# Mutating a minibinder against a bacterial glutaminase

The target is a protein annotated as a glutaminase from the Terrabacteria group, possibly just one domain of it. Its binding site spans helices, strands and loops, mixing arginines with nonpolar and small polar residues.

Target sequence: MTDRVGKDAVQRTRAALDAATDRLRAAEVRDEALGEYVEPRAVLGIRREPTIRSLGRVWRVGALLLGSSPETAGGVWATGRITRVTDPGRQQFVSVSAEVRRAYRAAAAKGHFTAGDTVNHGAVPIPLDDSLVDADGVLAVVDGEPVVRWSPTAGTTVPLDDYLRDRVALLVDPPRGATD

Starting binder, a helical design of 75 residues: SSFDEDLDEFLEFLREFGDNPIFAYFARRLERLREELRRARSAGERERVKERIRDLYRRFQRETGFEEFFEGLLQ

This is the structural model for those sequences.
């Protein structure tokens, strides 16, 4: 009983994500790059600089990234970090946060990305299998229902279908200008 | 990093991605709160504005799933 309920909910999760990607694709919503930050290893005492290696493309749907290219098809990730593909420039030594962001810009600049693109890195793939049942992460099955957890406190959840409907609608037909 | 350092860095980050409407929204809200912080006339008023900035950062984290690198705001 519990095994069948969990398997049904996981299949409903896959179907909801597929429907969301179909809507995003049909509307030609702009996607973003997905990449992997590659830590340097010293080779013969020579340090190599970090890079970000391209993994394909994704749509950003709130806290979820949905695969938009053949390399990422059917995939979903919890969002990670982003950097703009631009000249890393000279650092104005203001803070640790600024130094970290400059390092990511430098790593992205060494990748094979289009200038001006947004590169997602450190994103965490979410397996679409029975591990979703009572998962702790942003995407889970709770009481047989697919949900998004967007607050680690109080266990706040939103039904996955509602989450995707609302977020995809904003991407397909965004309000004119930014909201207050 | 200190509160003030991470406030500036968070605002720069939001502005860098301001072509995304969600980031633009948070940038405008944060700009307004930073100005309120600069104008605060007492330690109590200053702390109340800082807490509103922390709330804005927490909402940004929830909406986007980002969790790190501006933790000085939460001090």
């Amino acid at each position: 009983m519990t095994d069948r309920v969990g398997k049904d909910a996981v299949q409903r999760t896959r179907a909801a994500l597929d429907a969301a990607t179909d809507r995003l694709r049909a509307a030609e919503v702009r996607d973003e790059a997905l990449g992997e930050y590659v830590e340097p290893r010293a080779v013969l005492g020579i340090r190599r600089e970090p890079t970000i290696r391209s993994l394909g493309r994704v749509w950003r749907v709130g806290a979820l990234l949905l695969g938009s290219s053949p390399e990422t098809a059917g995939g979903v990730w919890a969002t990670g970090r982003i950097t703009r593909v631009t000249d890393p420039g000279r650092q104005q030594f203001v803070s640790v946060s600024a130094e970290v962001r400059r390092a990511y810009r430098a790593a992205a600049a060494k990748g094979h990305f289009t200038a001006g693109d947004t590169v997602n890195h450190g994103a965490v793939p979410i397996p679409l299998d029975d591990s979703l049942v009572d998962a702790d992460g942003v995407l889970a099955v709770v009481d047989g229902e697919p949900v998004v957890r967007w607050s680690p406190t109080a266990g706040t959840t939103v039904p996955l279908d509602d989450y995707l409907r609302d977020r995809v609608a904003l991407l397909v037909d965004p309000p004119r200008g930014a909201t207050d | 990093s200190s509160f003030d350092e991470d406030l500036d860095e968070f605002l720069e980050f939001l502005r860098e991605f301001g072509d995304n409407p969600i980031f633009a929204y948070f940038a405008r809200r944060l700009e307004r709160l930073r100005e309120e912080l600069r104008r605060a006339r007492s330690a109590g008023e200053r702390e109340r504005v800082k807490e509103r900035i922390r709330d804005l950062y927490r909402r940004f984290q929830r909406e986007t799933g980002f969790e790190e690198f501006f933790e000085g705001l939460l001090q």

All structures and outcomes here are predicted by a model, and none has been checked by experiment. Each mutant is made from, and compared with, the best design so far, called the reference.

## Mutant 1

Problem: What does F70E do in the binder's fourth helix?

Solution: It ranks better and becomes the reference. Phe70 lay against target Ser97, whereas Glu70 has no lasting partner. Elsewhere, binder Glu9 gains a hydrogen bond to target Ser97, and binder Glu68 a salt bridge to target Arg101, while binder Glu5, Asp6 and Glu12 lose contacts. The benefit may come from this rearrangement.

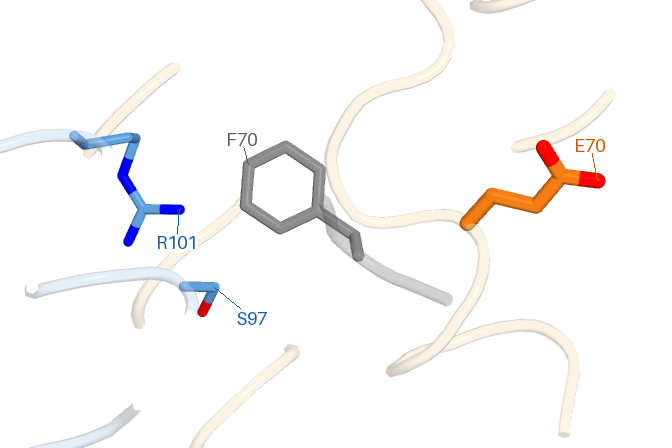
F70E is shown with the old side chain gray, the new one orange, and target Ser97 and Arg101 blue. Throughout, dashed lines are the polar contacts of just the one model drawn; some don't hold up in repeat predictions, and the text doesn't count them.

## Mutant 2

Problem: How does S1N/E9N/P21A/A24V, spanning the N-terminus and first two helices, fare?

Solution: Predicted affinity is lower, so the reference stays. Asn1 and Asn9 hydrogen-bond to target Ser97, but neutral Asn9 cannot keep the salt bridge to target Arg101. Ala21 loses proline's contact with target Ala178, and position 24 remains unengaged. The lost charge is a plausible cause, though it is not isolated.

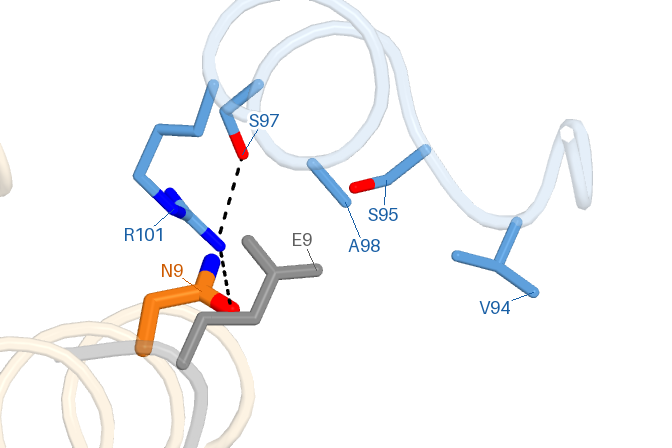
E9N is shown with target Ser95, Ser97, Ala98 and Arg101.

## Mutant 3

Problem: What happens when R62Y puts an aromatic ring in the third helix?

Solution: The mutant ranks far worse and is dropped. Tyrosine rests against target Trp150, as arginine did, but the binder shifts. Its Pro21 moves from target Ala178 to Pro174, and its Glu68 leaves target Arg101. A rigid ring may fit here less easily than a flexible chain.

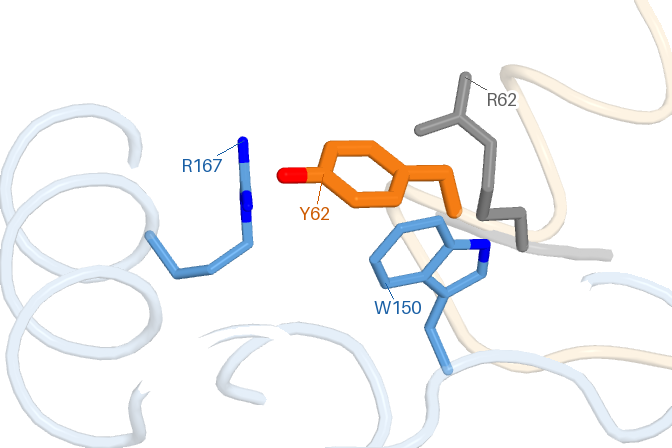
R62Y is shown with target Trp150 and Arg167.

## Mutant 4

Problem: How does F66L, in the loop after the third helix, compare?

Solution: It ranks about the same and is not adopted. Leucine contacts target Ile82, a reasonable nonpolar match, where phenylalanine contacted target Arg81. Binder Pro21 and Glu68 again lose target Ala178 and Arg101, so those losses alone probably do not explain mutant 3.

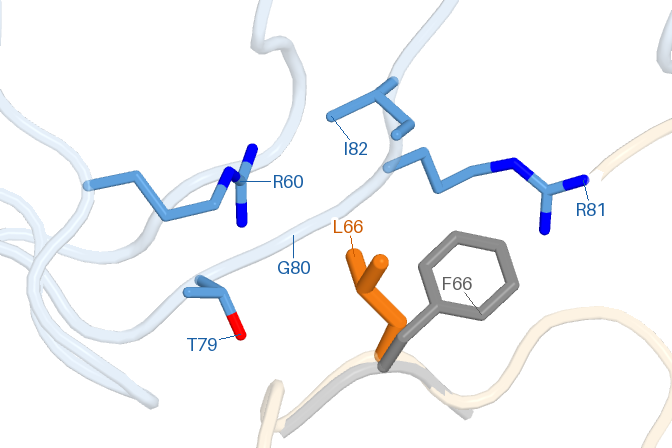
F66L is shown with target Arg60, Arg81 and Ile82.

## Mutant 5

Problem: What is the effect of E9D/E16M/D19L/F69E, in the first helix and the loops?

Solution: By the model, this mutant is far less likely to bind, and it is discarded. It cannot be placed reliably, so its contacts are unknown. In the reference, Glu9 pairs with target Arg101, Phe69 leans on that arginine, and Glu16 and Asp19 engage target Arg84. Leucine cannot replace Asp19's salt bridge, but any of the mutations may contribute.

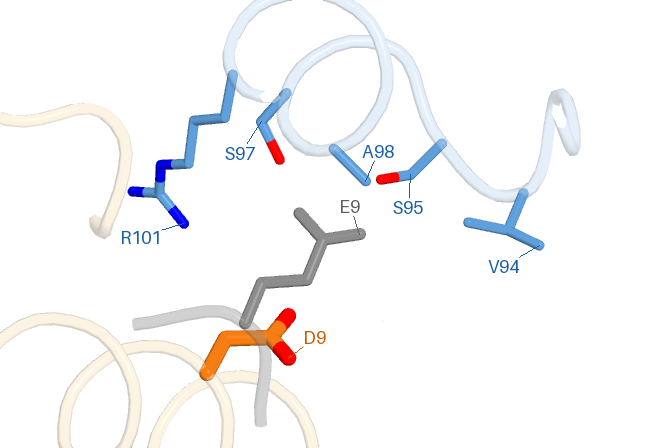
E9D is shown with target Ser95, Ser97 and Arg101.

## Mutant 6

Problem: Where does S1D/F17H/E63K/E68S rank?

Solution: It ranks far worse, leaving the reference in place, and its position on the target is uncertain. Phe17, in the first helix, had covered target Ile82, Thr83, Arg84 and Thr118, a patch that may suit polar histidine less. Glu63 had paired with target Arg167, and Glu68 with target Arg81 and Arg101, which neither lysine nor serine can do. These effects cannot be separated.

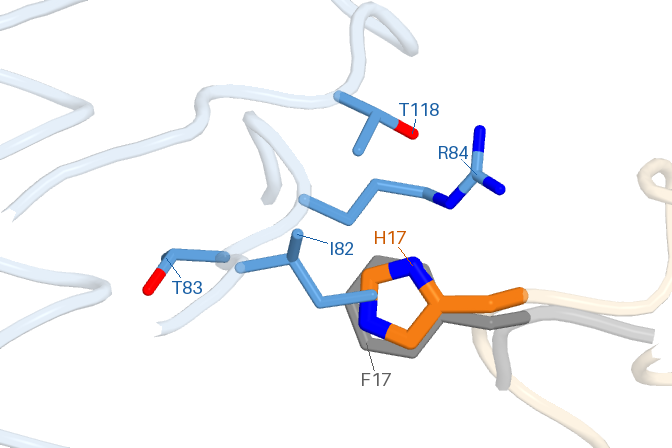
F17H is shown with target Ile82, Thr83, Arg84 and Thr118.

## Mutant 7

Problem: E16V removes a charge from the first helix. What follows?

Solution: The mutation is predicted to be tolerated, with no clear gain, so Glu16 stays. Valine gives up packing against target Arg84 but keeps the backbone hydrogen bond to it, which needs no acidic side chain.

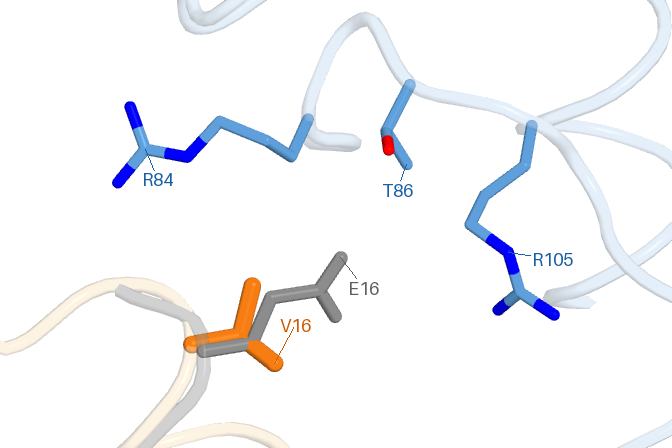
E16V is shown with target Arg84, Thr86 and Arg105.

## Mutant 8

Problem: What does F69K do in the loop before the fourth helix?

Solution: The modelled interaction gets much weaker, and Phe69 is retained. Its ring lay against target Arg101, whereas lysine finds no stable partner. Binder Pro21 and Glu68 also lose packing. Aromatic rings associate well with arginine, while another positive charge is probably repelled.

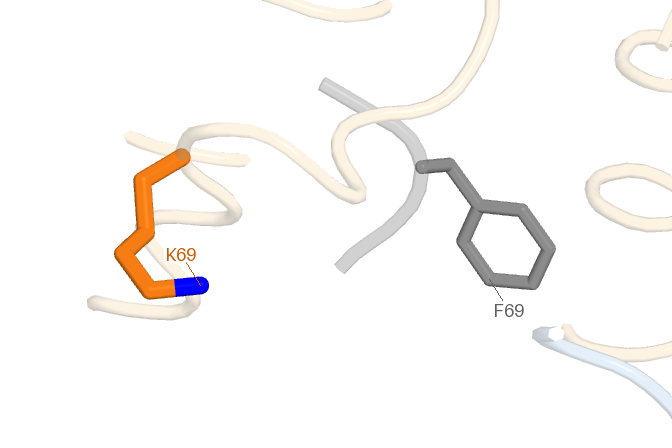
F69K is shown with the old binder laid onto the new pose and no target residue near enough to draw.

## Mutant 9

Problem: How does the charge reversal R62E fare?

Solution: Predicted affinity is essentially unchanged, as is the reference. Glutamate lies against target Trp150 just as arginine does, suggesting that this contact depends more on a flexible carbon chain than on charge.

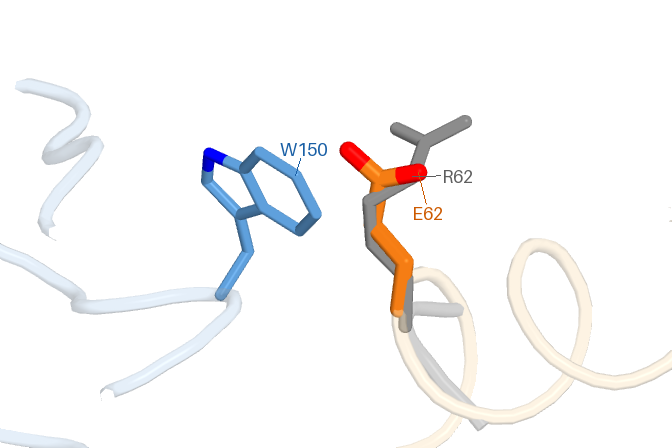
R62E is shown with target Trp150.

## Mutant 10

Problem: What is predicted for E9R/R28M/R62Q/E68T?

Solution: The combination is predicted to be severely damaging and is dropped. Arg9 still hydrogen-bonds to target Ser97 but brings positive charge beside target Arg101. Thr68 loses the salt bridges to target Arg81 and Arg101, and binder Phe69 also leaves Arg101. Gln62 stays on target Trp150, and position 28 remains unengaged. Poorer charge matching is the likeliest explanation.

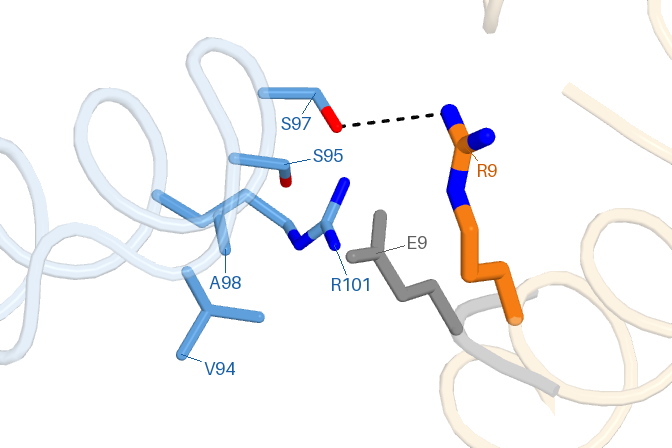
E9R is shown with target Ser97, Ala98 and Arg101.

## Mutant 11

Problem: How does E35R/Q61V/F66L/E67K compare with the reference?

Solution: It ranks better, and all four mutations are carried forward. In the loop, Leu66 trades target Arg81 for Thr79 and Ile82, and Lys67 newly reaches target Pro152. Helical positions 35 and 61 have no steady contact before or after, and binder Glu9 loses its hydrogen bond to target Ser97. F66L alone was neutral, so the gain probably requires at least one of the others.

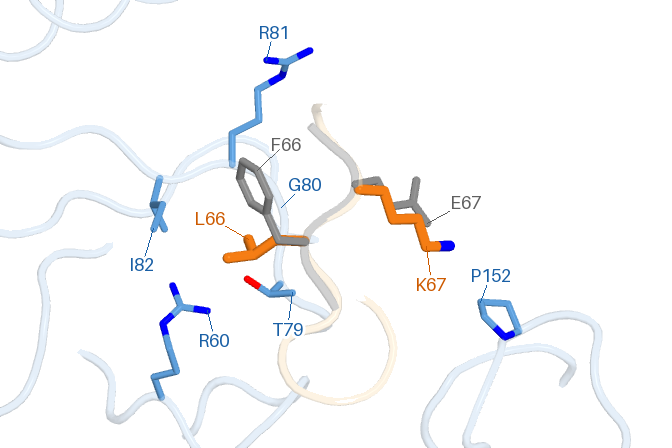
F66L/E67K is shown with target Thr79, Arg81, Ile82 and Pro152.

## Mutant 12

Problem: What does E9D do on its own?

Solution: It ranks about level, so Glu9 stays. The shorter acid keeps the salt bridge to target Arg101 and exchanges contact with target Ala98 for a hydrogen bond to Ser97. Charge seems to matter more than length here, so E9D alone is unlikely to explain mutant 5.

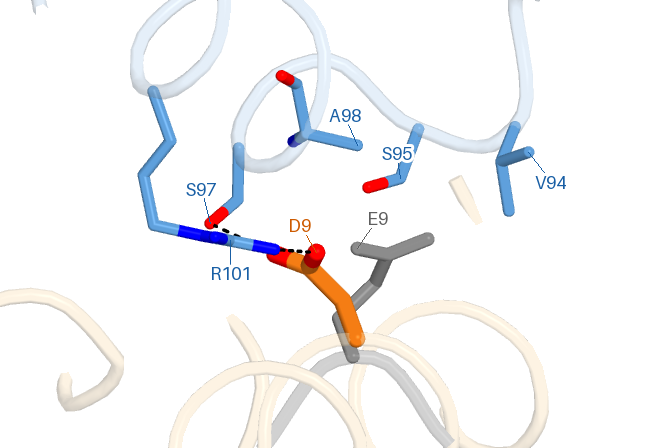
E9D is shown with target Ser97, Ala98 and Arg101.

## Mutant 13

Problem: What results from E9W/E16Q/R62W/K67M?

Solution: Predicted affinity is much lower, and the reference stands. Trp9 touches target Ala98 but loses the salt bridge to Arg101, and Met67 loses target Pro152. Gln16 keeps the backbone hydrogen bond to target Arg84. Trp62 extends from target Trp150 onto Thr156 and Val158, yet this added contact apparently cannot offset the other changes.

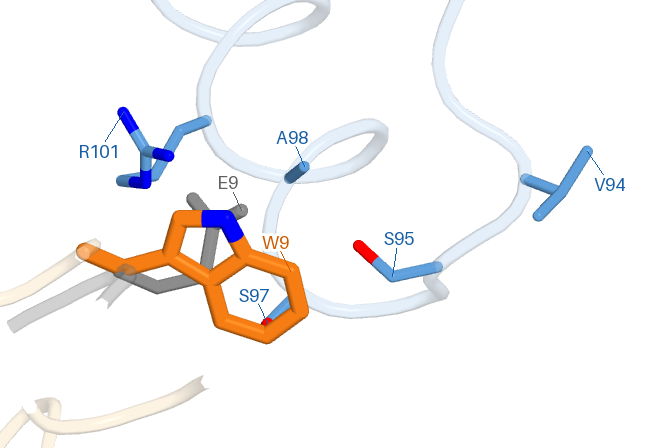
E9W is shown with target Ala98 and Arg101.

## Mutant 14

Problem: How does R15Q/E63L/L66F/E68D fare?

Solution: It ranks far worse and is discarded. Leu63 merely grazes target Arg167, where glutamate formed a salt bridge. Asp68 touches target Arg81 but no longer pairs with its charge. Phe66 contacts target Arg60 and Ile82, position 15 stays unengaged, and binder Arg62 gains a backbone hydrogen bond to target Arg167. The lost salt bridges probably matter, though neither is tested alone.

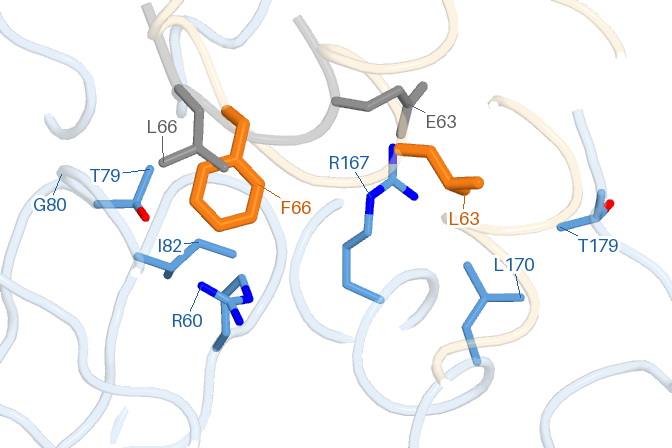
E63L/L66F is shown with target Arg60, Ile82, Arg167 and Leu170.

## Mutant 15

Problem: E63D shortens an acid in the third helix. What happens?

Solution: The modelled interaction gets stronger, and the mutation is kept. Asp63 preserves the salt bridge to target Arg167 and adds contact with Leu170. Binder Ile22 also meets target Leu170, binder Pro21 reaches target Pro174, and binder Glu9 trades target Ala98 for a hydrogen bond to Ser97. The shorter side chain may let the binder settle closer.

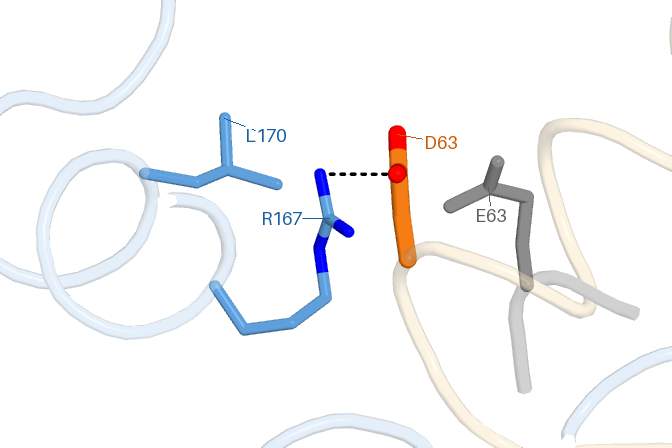
E63D is shown with target Arg167 and Leu170.

## The final design and what the target wants

Mutant 15 is the best overall. It carries E35R/Q61V/E63D/F66L/E67K/F70E, ranks far better than the start, and has a confidently predicted interface.

Final sequence: SSFDEDLDEFLEFLREFGDNPIFAYFARRLERLRRELRRARSAGERERVKERIRDLYRRFVRDTGLKEFEEGLLQ

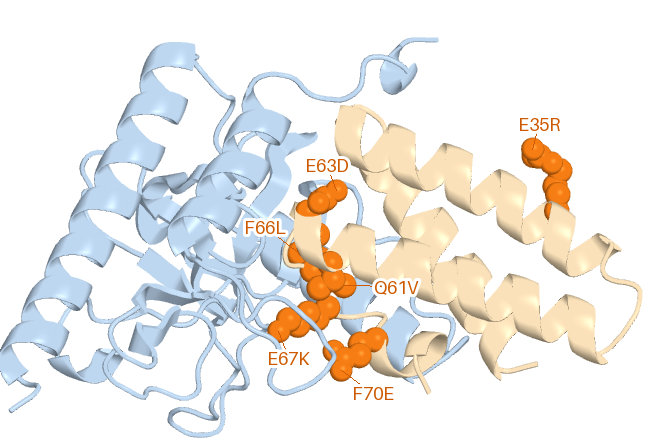
The final complex is shown with the target pale blue, the binder pale orange, and side chains that differ from the start as orange spheres.

The predictions favor acids facing the target's arginines: glutamate or aspartate at binder position 9 for Arg101, Asp19 for Arg84, Glu68 for Arg81, and an acid, preferably aspartate, at 63 for Arg167. Much of this evidence comes from combined mutations.

They also favor nonpolar packing between these charge pairs. Binder Phe13, Phe17, Phe23 and Leu66 surround target Ile82, although positions 13 and 23 were never varied, and binder Phe69 rests against target Arg101. Position 62 accepts a flexible chain of either charge beside target Trp150, position 16 tolerates valine, and position 70 does better with glutamate than phenylalanine.

The clearest substitutions to avoid are lysine at 69 and tyrosine at 62, each predicted to be severely damaging alone. Removing or reversing the charge at 9, 19, 63 or 68 also looks risky, since every mutant that does so ranks worse.